Stepwise edits to a nanobody against a medaka B30.2/SPRY domain-containing protein

The target, a B30.2/SPRY domain-containing protein from Oryzias latipes: SSEVHLDPETAHPKLMVSPRRDSVAYTDAWQPLPDVPERFDATLNVISLQSFSFGRHYWEIDVTGKTYWELGVTYPSIPRKGASEDCWLGRGPESWCVEFFDGEYTAWHGGVPHQLPFTTAFCRIGVLCSFPAGLVTFVEVDRMTPLFSFCAGTFSDRLHLALCPGHNHDGKNA

The starting nanobody, numbered sequentially along its chain: QVQLVESGGGLVQPGRSLRLSCAASGYTLKFHSTAWYRQAPGKQRELVASIEYRGNINYADSVKGRFTISRDNGKNTVYLQMNSLKPEDTAVYYCNVGENKYWGQGTQVTVSS

This is the structural model for those sequences.
Amino acid sequence: SSEVHLDPETAHPKLMVSPRRDSVAYTDAWQPLPDVPERFDATLNVISLQSFSFGRHYWEIDVTGKTYWELGVTYPSIPRKGASEDCWLGRGPESWCVEFFDGEYTAWHGGVPHQLPFTTAFCRIGVLCSFPAGLVTFVEVDRMTPLFSFCAGTFSDRLHLALCPGHNHDGKNA
Amino acid sequence: QVQLVESGGGLVQPGRSLRLSCAASGYTLKFHSTAWYRQAPGKQRELVASIEYRGNINYADSVKGRFTISRDNGKNTVYLQMNSLKPEDTAVYYCNVGENKYWGQGTQVTVSS
């Protein structure tokens, strides 16, 4: 599995990226960060420093105790500025994600939701991306249960890991 | 095609209750922010209540404790329960979905003796 390495320059000002850059938590306090072009200014997102355009990549994210999170992959072109719903992970053609909220799992791409048949608040989520196969797969890690797979076809740009921690707590690699 | 159809308005005496409904078609309400706005004659349209997507329920100060917004995902309908109505609640009430993306045609609520 790959280590999570987040880019603090992309993080929304209400997100606290750990010093090791391997976790992120939501805070109610607006941090005094510069508004650089790469920074999400309204959507509560952060993306990985490194991108990839080949190979297979796998991350495990610790979401223990969280009631809201979004995890996925995205092209660099995902909107960084603006609060429109179209700017959220999975709402445009730029990203693929799974969202957990209030016991419901939803897979999103291109603004199209697919509600998943799971209600358990899983603790660790695996994100597998095969660039050559055009696949983005999400698993529950303890039993390696498949949650959802996107068949994206041919990816047109490099991809980053993307996280939205919601109300609380960190994403983390194992 | 997205349609929002409000109903439940009418003429009522002060202190009484009404329940407004907004039935949506062509758009699944649970995946979006939904809200009720109102506009009295000569006034600007104002937010009354909202359900933010994956967020808070909000109320205007003038209606807190009297009005309740709710959503029935099975019927794809958002409601506004309006209790203890006052003459100042008289307005056309509008359903809004997707943060100003789609609007209903409005339903008149008149509170007078």
């Amino acid at each position: 599995s790959s280590e999570v390495h987040l880019d603090p320059e992309t993080a929304h000002p209400k997100l606290m990226v750990s010093p090791r850059r391997d976790s992120v938590a939501y805070t109610d306090a607006w941090q005094p960060l510069p508004d650089v072009p790469e920074r999400f200014d309204a959507t509560l997102n952060v993306i990985s420093l490194q991108s990839f355009s080949f190979g297979r990549h796998y991350w495990e994210i610790d979401v223990t105790g969280k009631t809201y999170w979004e995890l996925g992959v995205t092209y660099p072109s995902i909107p960084r500025k603006g609060a429109s719903e179209d700017c959220w992970l999975g709402r445009g053609p730029e990203s693929w994600c799974v969202e957990f909220f209030d016991g419901e799992y939803t897979a999103w791409h291109g603004g199209v939701p697919h509600q998943l048949p799971f209600t358990t608040a899983f603790c660790r989520i695996g994100v597998l991306c095969s660039f050559p196969a055009g696949l983005v797969t999400f698993v529950e890690v303890d039993r390696m249960t498949p949650l959802f797979s996107f068949c994206a076809g041919t990816f047109s740009d490099r991809l980053h890991l993307a996280l939205c921690p919601g109300h609380n707590h960190d994403g983390k690699n194992a | 095609q997205v349609q929002l159809v409000e109903s439940g308005g009418g003429l009522v005496q002060p202190g009484r209750s009404l329940r407004l409904s907004c039935a949506a078609s062509g758009y699944t309400l649970k995946f979006h922010s939904t809200a009720w706005y109102r506009q009295a004659p000569g006034k600007q349209r104002e937010l009354v209540a909202s359900i933010e997507y994956r967020g808070n329920i909000n109320y205007a100060d003038s209606v807190k404790g009297r009005f309740t917004i709710s959503r029935d995902n099975g019927k794809n309908t958002v409601y506004l329960q309006m209790n203890s109505l006052k003459p100042e609640d008289t307005a056309v009430y509008y359903c809004n979905v997707g943060e100003n993306k789609y609007w209903g045609q409005g339903t008149q609520v008149t509170v007078s003796s």

All structures and outcomes came from computational prediction, and none was measured in an experiment.

The first step combined Y53A and G98V. Binder Y53, in CDR2, had packed against target W88 and E99 and hydrogen-bonded to the latter, while G98, in CDR3, only grazed target E85. The predicted interaction was far weaker than that of the parent, the best design so far, and the edits were dropped. No reliable pose emerged. Alanine may have left a gap beside target W88, or valine may have crowded CDR3.

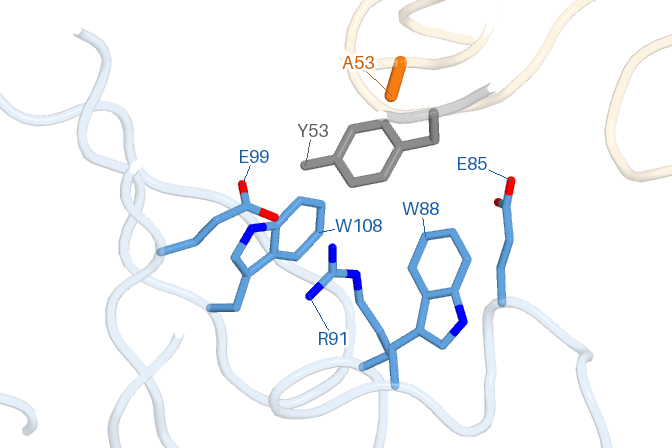
Y53A overlaid on the parent's pose near target W88 and E99, with the old side chain gray, the new one orange and target residues blue. These views use one predicted model apiece and draw its polar contacts as dashes; a bond that most other predictions lack is treated as absent in the text.

Next came F31Y and R54F. Binder F31, in CDR1, had rested on target W108 and P113. R54, in CDR2, had lain against target Y68 and F101 and formed a salt bridge with target E99. The variant was expected to bind about as tightly as the parent, which was retained. Y31 kept the same partners, F54 packed against target Y68, W88, E99, F101 and H167, and binder E99 gained contacts with target S84 and the E85 backbone. Broader packing may have offset the lost salt bridge.

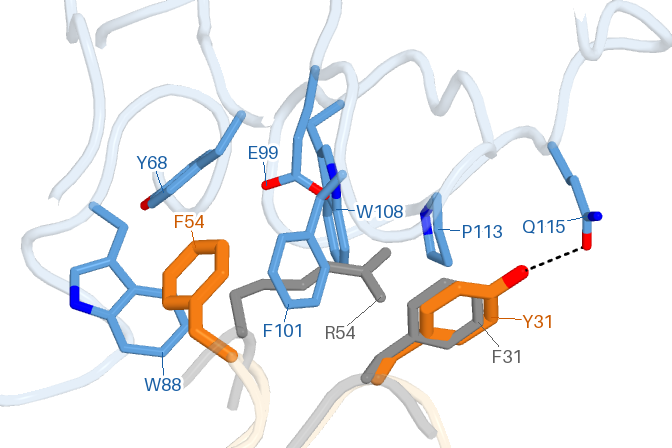
R54F and F31Y with target Y68, W88, F101, W108 and P113.

Y53H and R54Y then replaced both CDR2 residues that met target E99 and the aromatic rings around it. The complex was predicted to form far less readily, and the parent stayed. The binder could not be placed with confidence, but shrinking one ring while removing the neighbouring positive charge plausibly disturbed the fit.

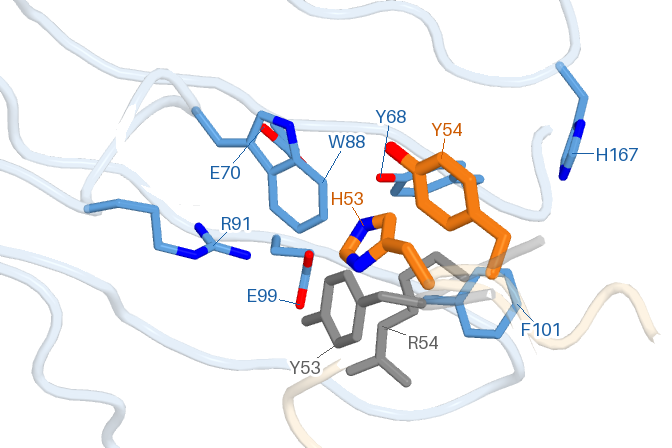
R54Y and Y53H overlaid on the parent's pose near target Y68, W88, E99 and F101.

The following step paired K30F with E99G. Binder K30, in CDR1, had made a salt bridge with target E104 and a hydrogen bond to target Q115, while binder E99, in CDR3, sat near the like-charged target E85. The computed outcome was a decline in binding, and neither edit was kept. The pose was uncertain. Any relief of repulsion in CDR3 may have been outweighed by losing the lysine's polar contacts.

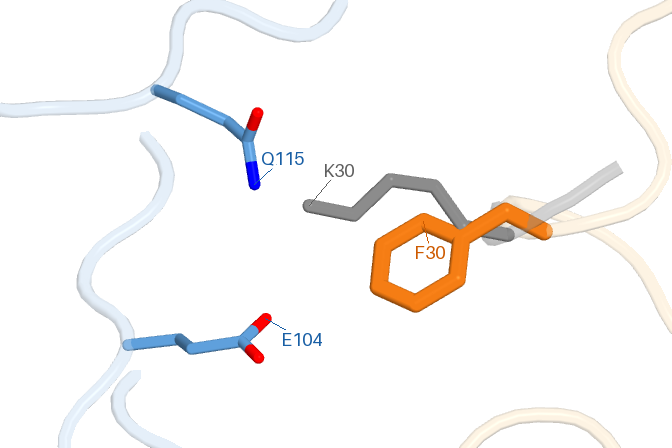
K30F with target E104 and Q115.

K30Y and R54Y exchanged the binder's salt-bridge partners for target E104 and E99. Introducing them sharply decreased predicted affinity, so the parent stood. No dependable pose was found. Tyrosine can donate a hydrogen bond but carries no positive charge, probably a poor trade beside these acidic residues.

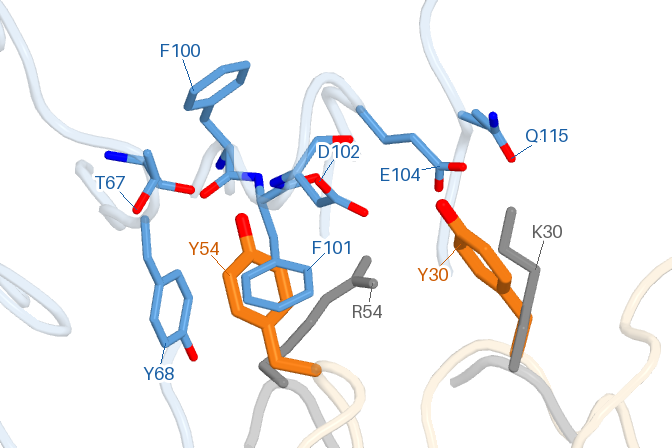
R54Y and K30Y overlaid on the parent's pose near target Y68, F101, E104 and Q115.

Y53H was next combined with R54T, again altering the binder's contacts with target Y68, W88, E99 and F101. This variant was modelled as binding much more loosely and was discarded. Its placement was unresolved, though two smaller side chains would likely cover less of this aromatic surface.

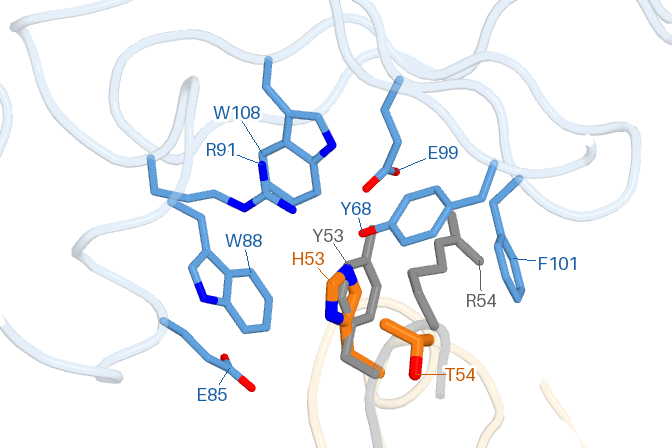
R54T and Y53H overlaid on the parent's pose near target Y68, W88, E99 and F101.

F31Y returned alongside G98H, changing the ring on target W108 and P113 and the glycine that skimmed target E85. The predicted interaction gained strength, and this variant became the parent. Y31 preserved the packing, while H98 lay against target E85 and hydrogen-bonded to target D86. Binder E99 also packed on target S84 and hydrogen-bonded to it and to the E85 backbone. Histidine plausibly supplied a donor suited to this acidic patch, although neither edit was tested alone.

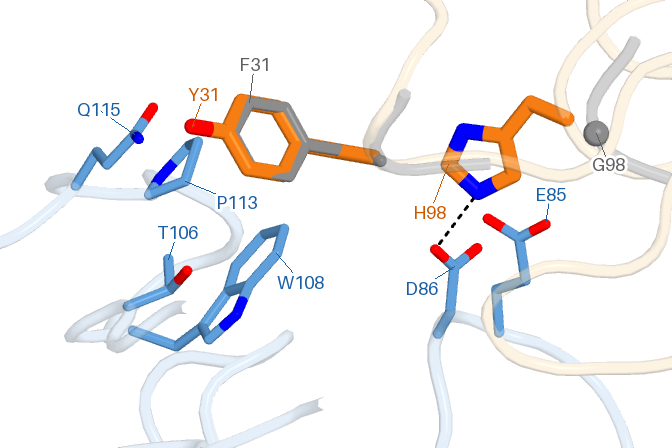
F31Y and G98H with target E85, D86, W108 and P113.

H32Y and R54F followed. Binder H32, in CDR1, had hydrogen-bonded to target E85, and R54 had added a backbone hydrogen bond with target H167 to its earlier contacts. Binding was expected to be about as tight as before, and the parent was kept. Y32 bonded instead to the backbone of target G111, and F54 packed on target Y68, W88 and F101. The new contacts apparently balanced the old.

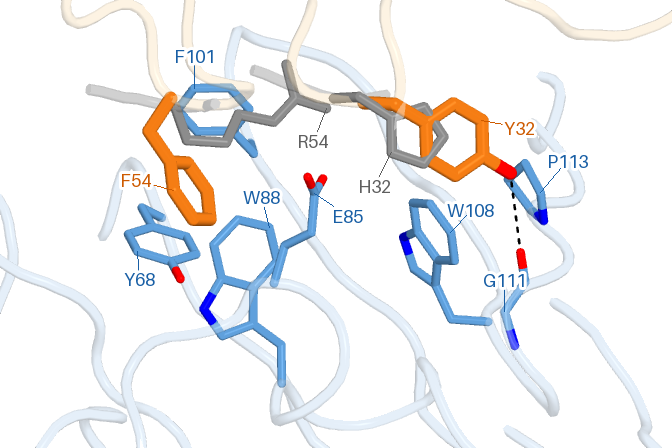
R54F and H32Y with target Y68, W88, F101 and G111.

The next edits were S33N and H98R. Binder S33, in CDR1, had held target E85 through backbone and side-chain hydrogen bonds, and H98 had engaged target E85 and D86. The modelled complex formed less readily, and the edits were rejected. R98 made salt bridges with both acids, and N33 touched target W88 but kept only the backbone bond to E85. Binder E99 also lost its contacts with target S84. The added charge pairing seemingly failed to repay these losses.

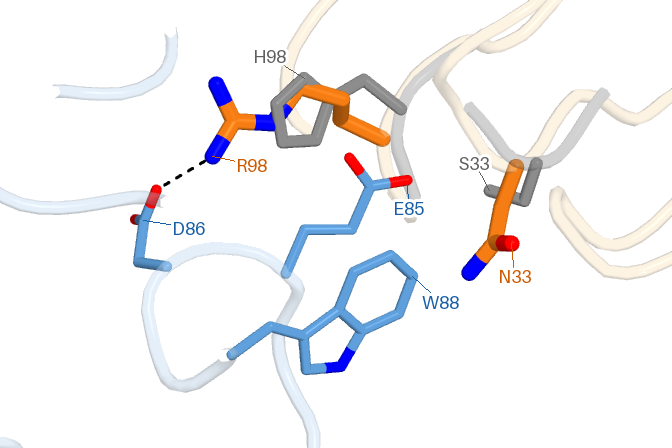
H98R and S33N with target E85, D86 and W88.

K30N and Y31L changed the CDR1 pair facing target E104, Q115, W108 and P113. The result was a steep decline in predicted binding, leaving the parent in place. No trustworthy pose was obtained. Asparagine cannot form a salt bridge and leucine lacks a flat ring, so either could have contributed.

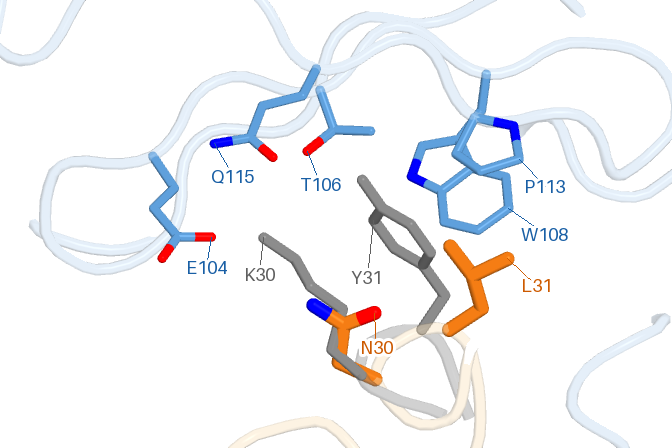
Y31L and K30N overlaid on the parent's pose near target E104, W108, P113 and Q115.

S33Y and E99Y replaced binder residues that hydrogen-bonded to target E85 and, in the case of E99, to target S84. Together they lowered computed affinity and were not retained. Y33 kept only the backbone bond, and Y99 scarcely reached target E85. The lost hydrogen bonds probably mattered more than removing a like charge.

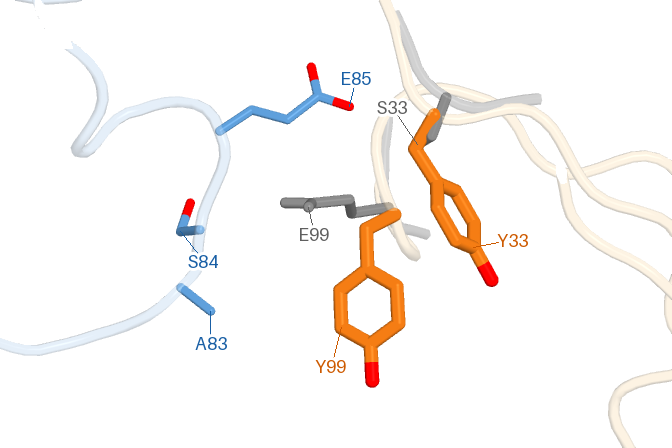
E99Y and S33Y with target A83, S84 and E85.

Y31G and R54L removed the ring on target W108 and P113 and the arginine spanning target Y68, E99 and F101. The variant was predicted to bind far more loosely and was set aside. Its pose was indeterminate. Glycine offers no side chain for packing, and leucine provides neither charge nor an aromatic face, which may explain the loss.

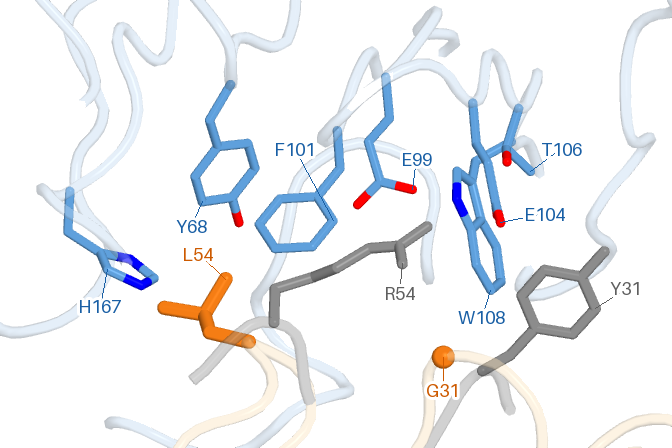
R54L and Y31G overlaid on the parent's pose near target Y68, E99, F101 and W108.

S33N was then paired with R54S, altering the serine bonded to target E85 and the arginine paired with target E99. The modelled interaction lost much of its strength, and the parent remained. There was no credible pose to inspect, but serine at binder position 54 was probably too short to cover target Y68 and F101.

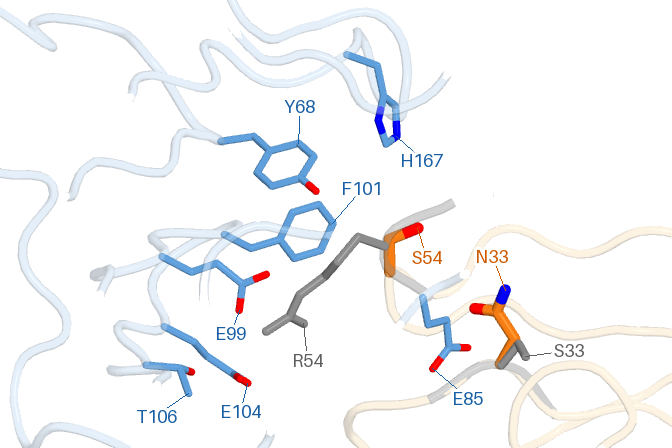
R54S and S33N overlaid on the parent's pose near target Y68, E85, E99 and F101.

E52D was introduced with R54F. Binder E52, in CDR2, had no steady target contact, whereas R54 met target Y68, E99, F101 and H167. The variant was expected to bind more tightly and became the new parent. D52 likewise made no stable contact, and F54 packed on target Y68, W88 and F101. New packing appeared between binder H32 and target E85, binder Y53 and target F101, and binder H98 and target D86. Because earlier pairs containing R54F were neutral, the shorter aspartate may have helped the loop settle, but its role was not isolated.

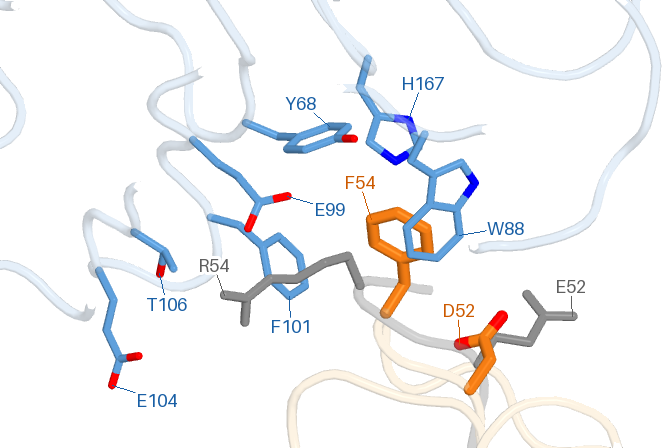
R54F and E52D with target Y68, W88, E99 and F101.

H32Y and Y53R came next. Binder H32 had bonded to and packed on target E85, and Y53 had contacted target W88, E99 and F101. The complex was predicted to form about as readily, so the parent was unchanged. Y32 packed on target W108, and binder Y31 gained a hydrogen bond to target Q115. R53 lay on target W88 and made a salt bridge with target E99, a benefit perhaps cancelled by the nearby positive charge of target R91.

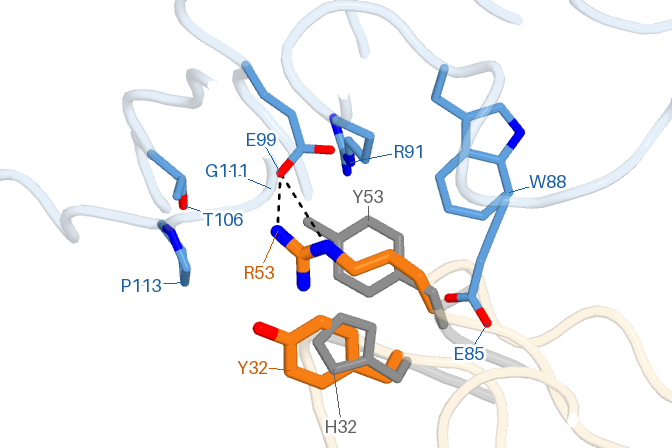
Y53R and H32Y with target E85, W88, R91 and E99.

S33T and Y53F altered the binder hydroxyl groups that bonded to target E85 and E99, respectively. Computed binding declined sharply, and the pair was abandoned. The binder adopted a different pose, with T33 just brushing target W88 and F53 against target H167. Although both edits were conservative, an added methyl group and a missing hydroxyl may have disrupted the bonds that set its orientation.

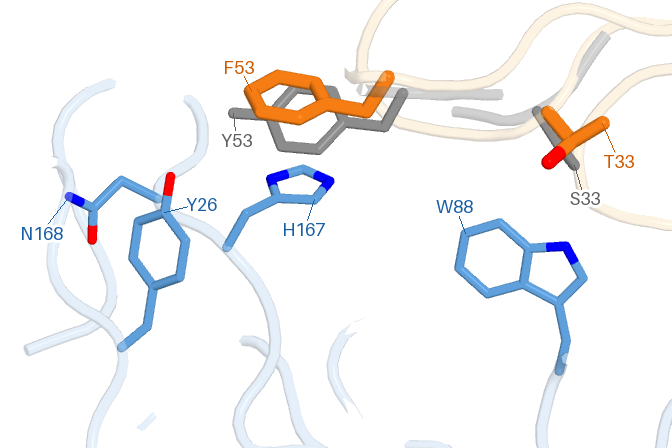
Y53F and S33T near target W88 and H167, with the parent overlaid on the new pose.

S33M and Y53H changed the same two partners of target E85 and E99. They greatly reduced predicted affinity and were not carried forward. H53 still packed on target W88 and bonded to target E99 but missed target F101. M33 retained only the backbone bond to target E85, while binder H98 lost its packing on target D86 and binder E99 approached that like charge. These losses suggested that both the serine hydroxyl and the larger ring could matter.

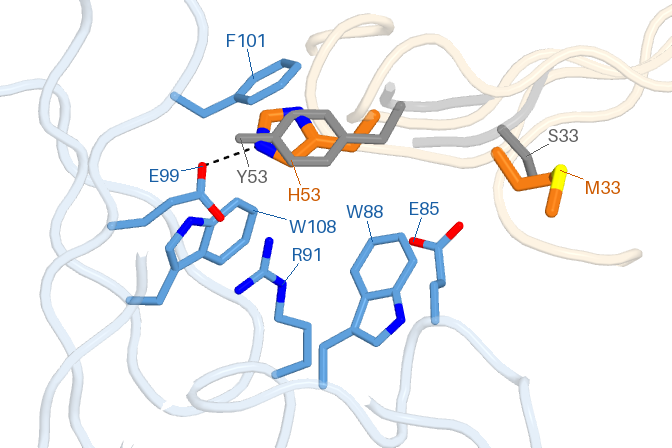
Y53H and S33M with target E85, W88, E99 and F101.

Y31H and S33A replaced the tyrosine on target W108 and P113 and the serine on target E85. The variant was modelled as binding far more loosely, and the parent was kept. No pose was well defined. A smaller, more polar ring and a missing hydroxyl could each have weakened the hold of CDR1.

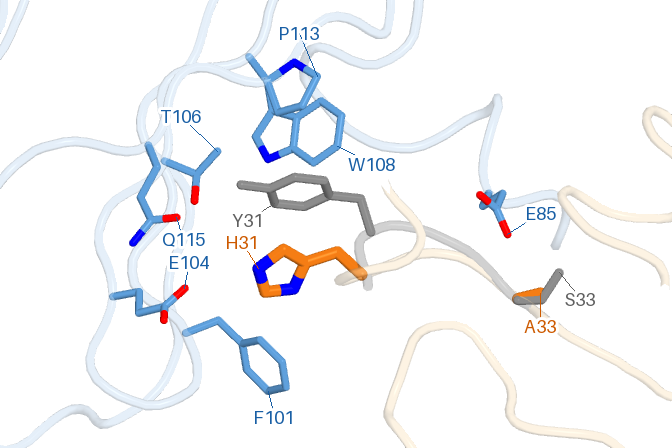
Y31H and S33A overlaid on the parent's pose near target E85, W108 and P113.

The best design overall carried F31Y, E52D, R54F and G98H. It was predicted to bind far better than the starting nanobody, with moderate confidence in its interface.

Its sequence: QVQLVESGGGLVQPGRSLRLSCAASGYTLKYHSTAWYRQAPGKQRELVASIDYFGNINYADSVKGRFTISRDNGKNTVYLQMNSLKPEDTAVYYCNVHENKYWGQGTQVTVSS

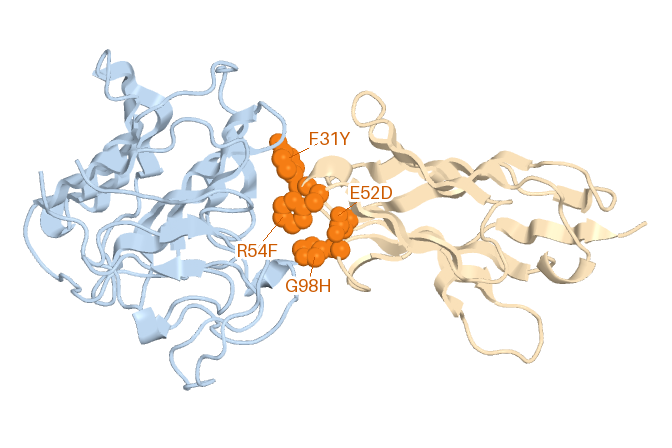
The final complex, with the target pale blue, the binder pale orange and side chains that differ from the start shown as orange spheres.

Since the edits came in pairs, preferences at single positions remained inferences. The predictions favored aromatic cover for the target's aromatic surfaces: tyrosine or phenylalanine at binder position 31 against target W108 and P113, and phenylalanine at 54 against target Y68, W88 and F101, best accompanied by binder D52. Arginine also served at 54. Position 53 favored a long side chain able to pack on target W88 and donate a hydrogen bond to target E99, with tyrosine retained and arginine tolerated.

The target's acidic patches favored well-placed polar partners: binder K30 for target E104, S33 for target E85, and H98 for target E85 and D86. Binder H32 added to the hold on target E85, though tyrosine was tolerated, and binder E99 bonded to target S84 and the E85 backbone despite its charge. The predictions argued against replacing binder K30, S33 or E99, against glycine, leucine or histidine at 31, against alanine, histidine or phenylalanine at 53, and against serine, threonine, leucine or tyrosine at 54.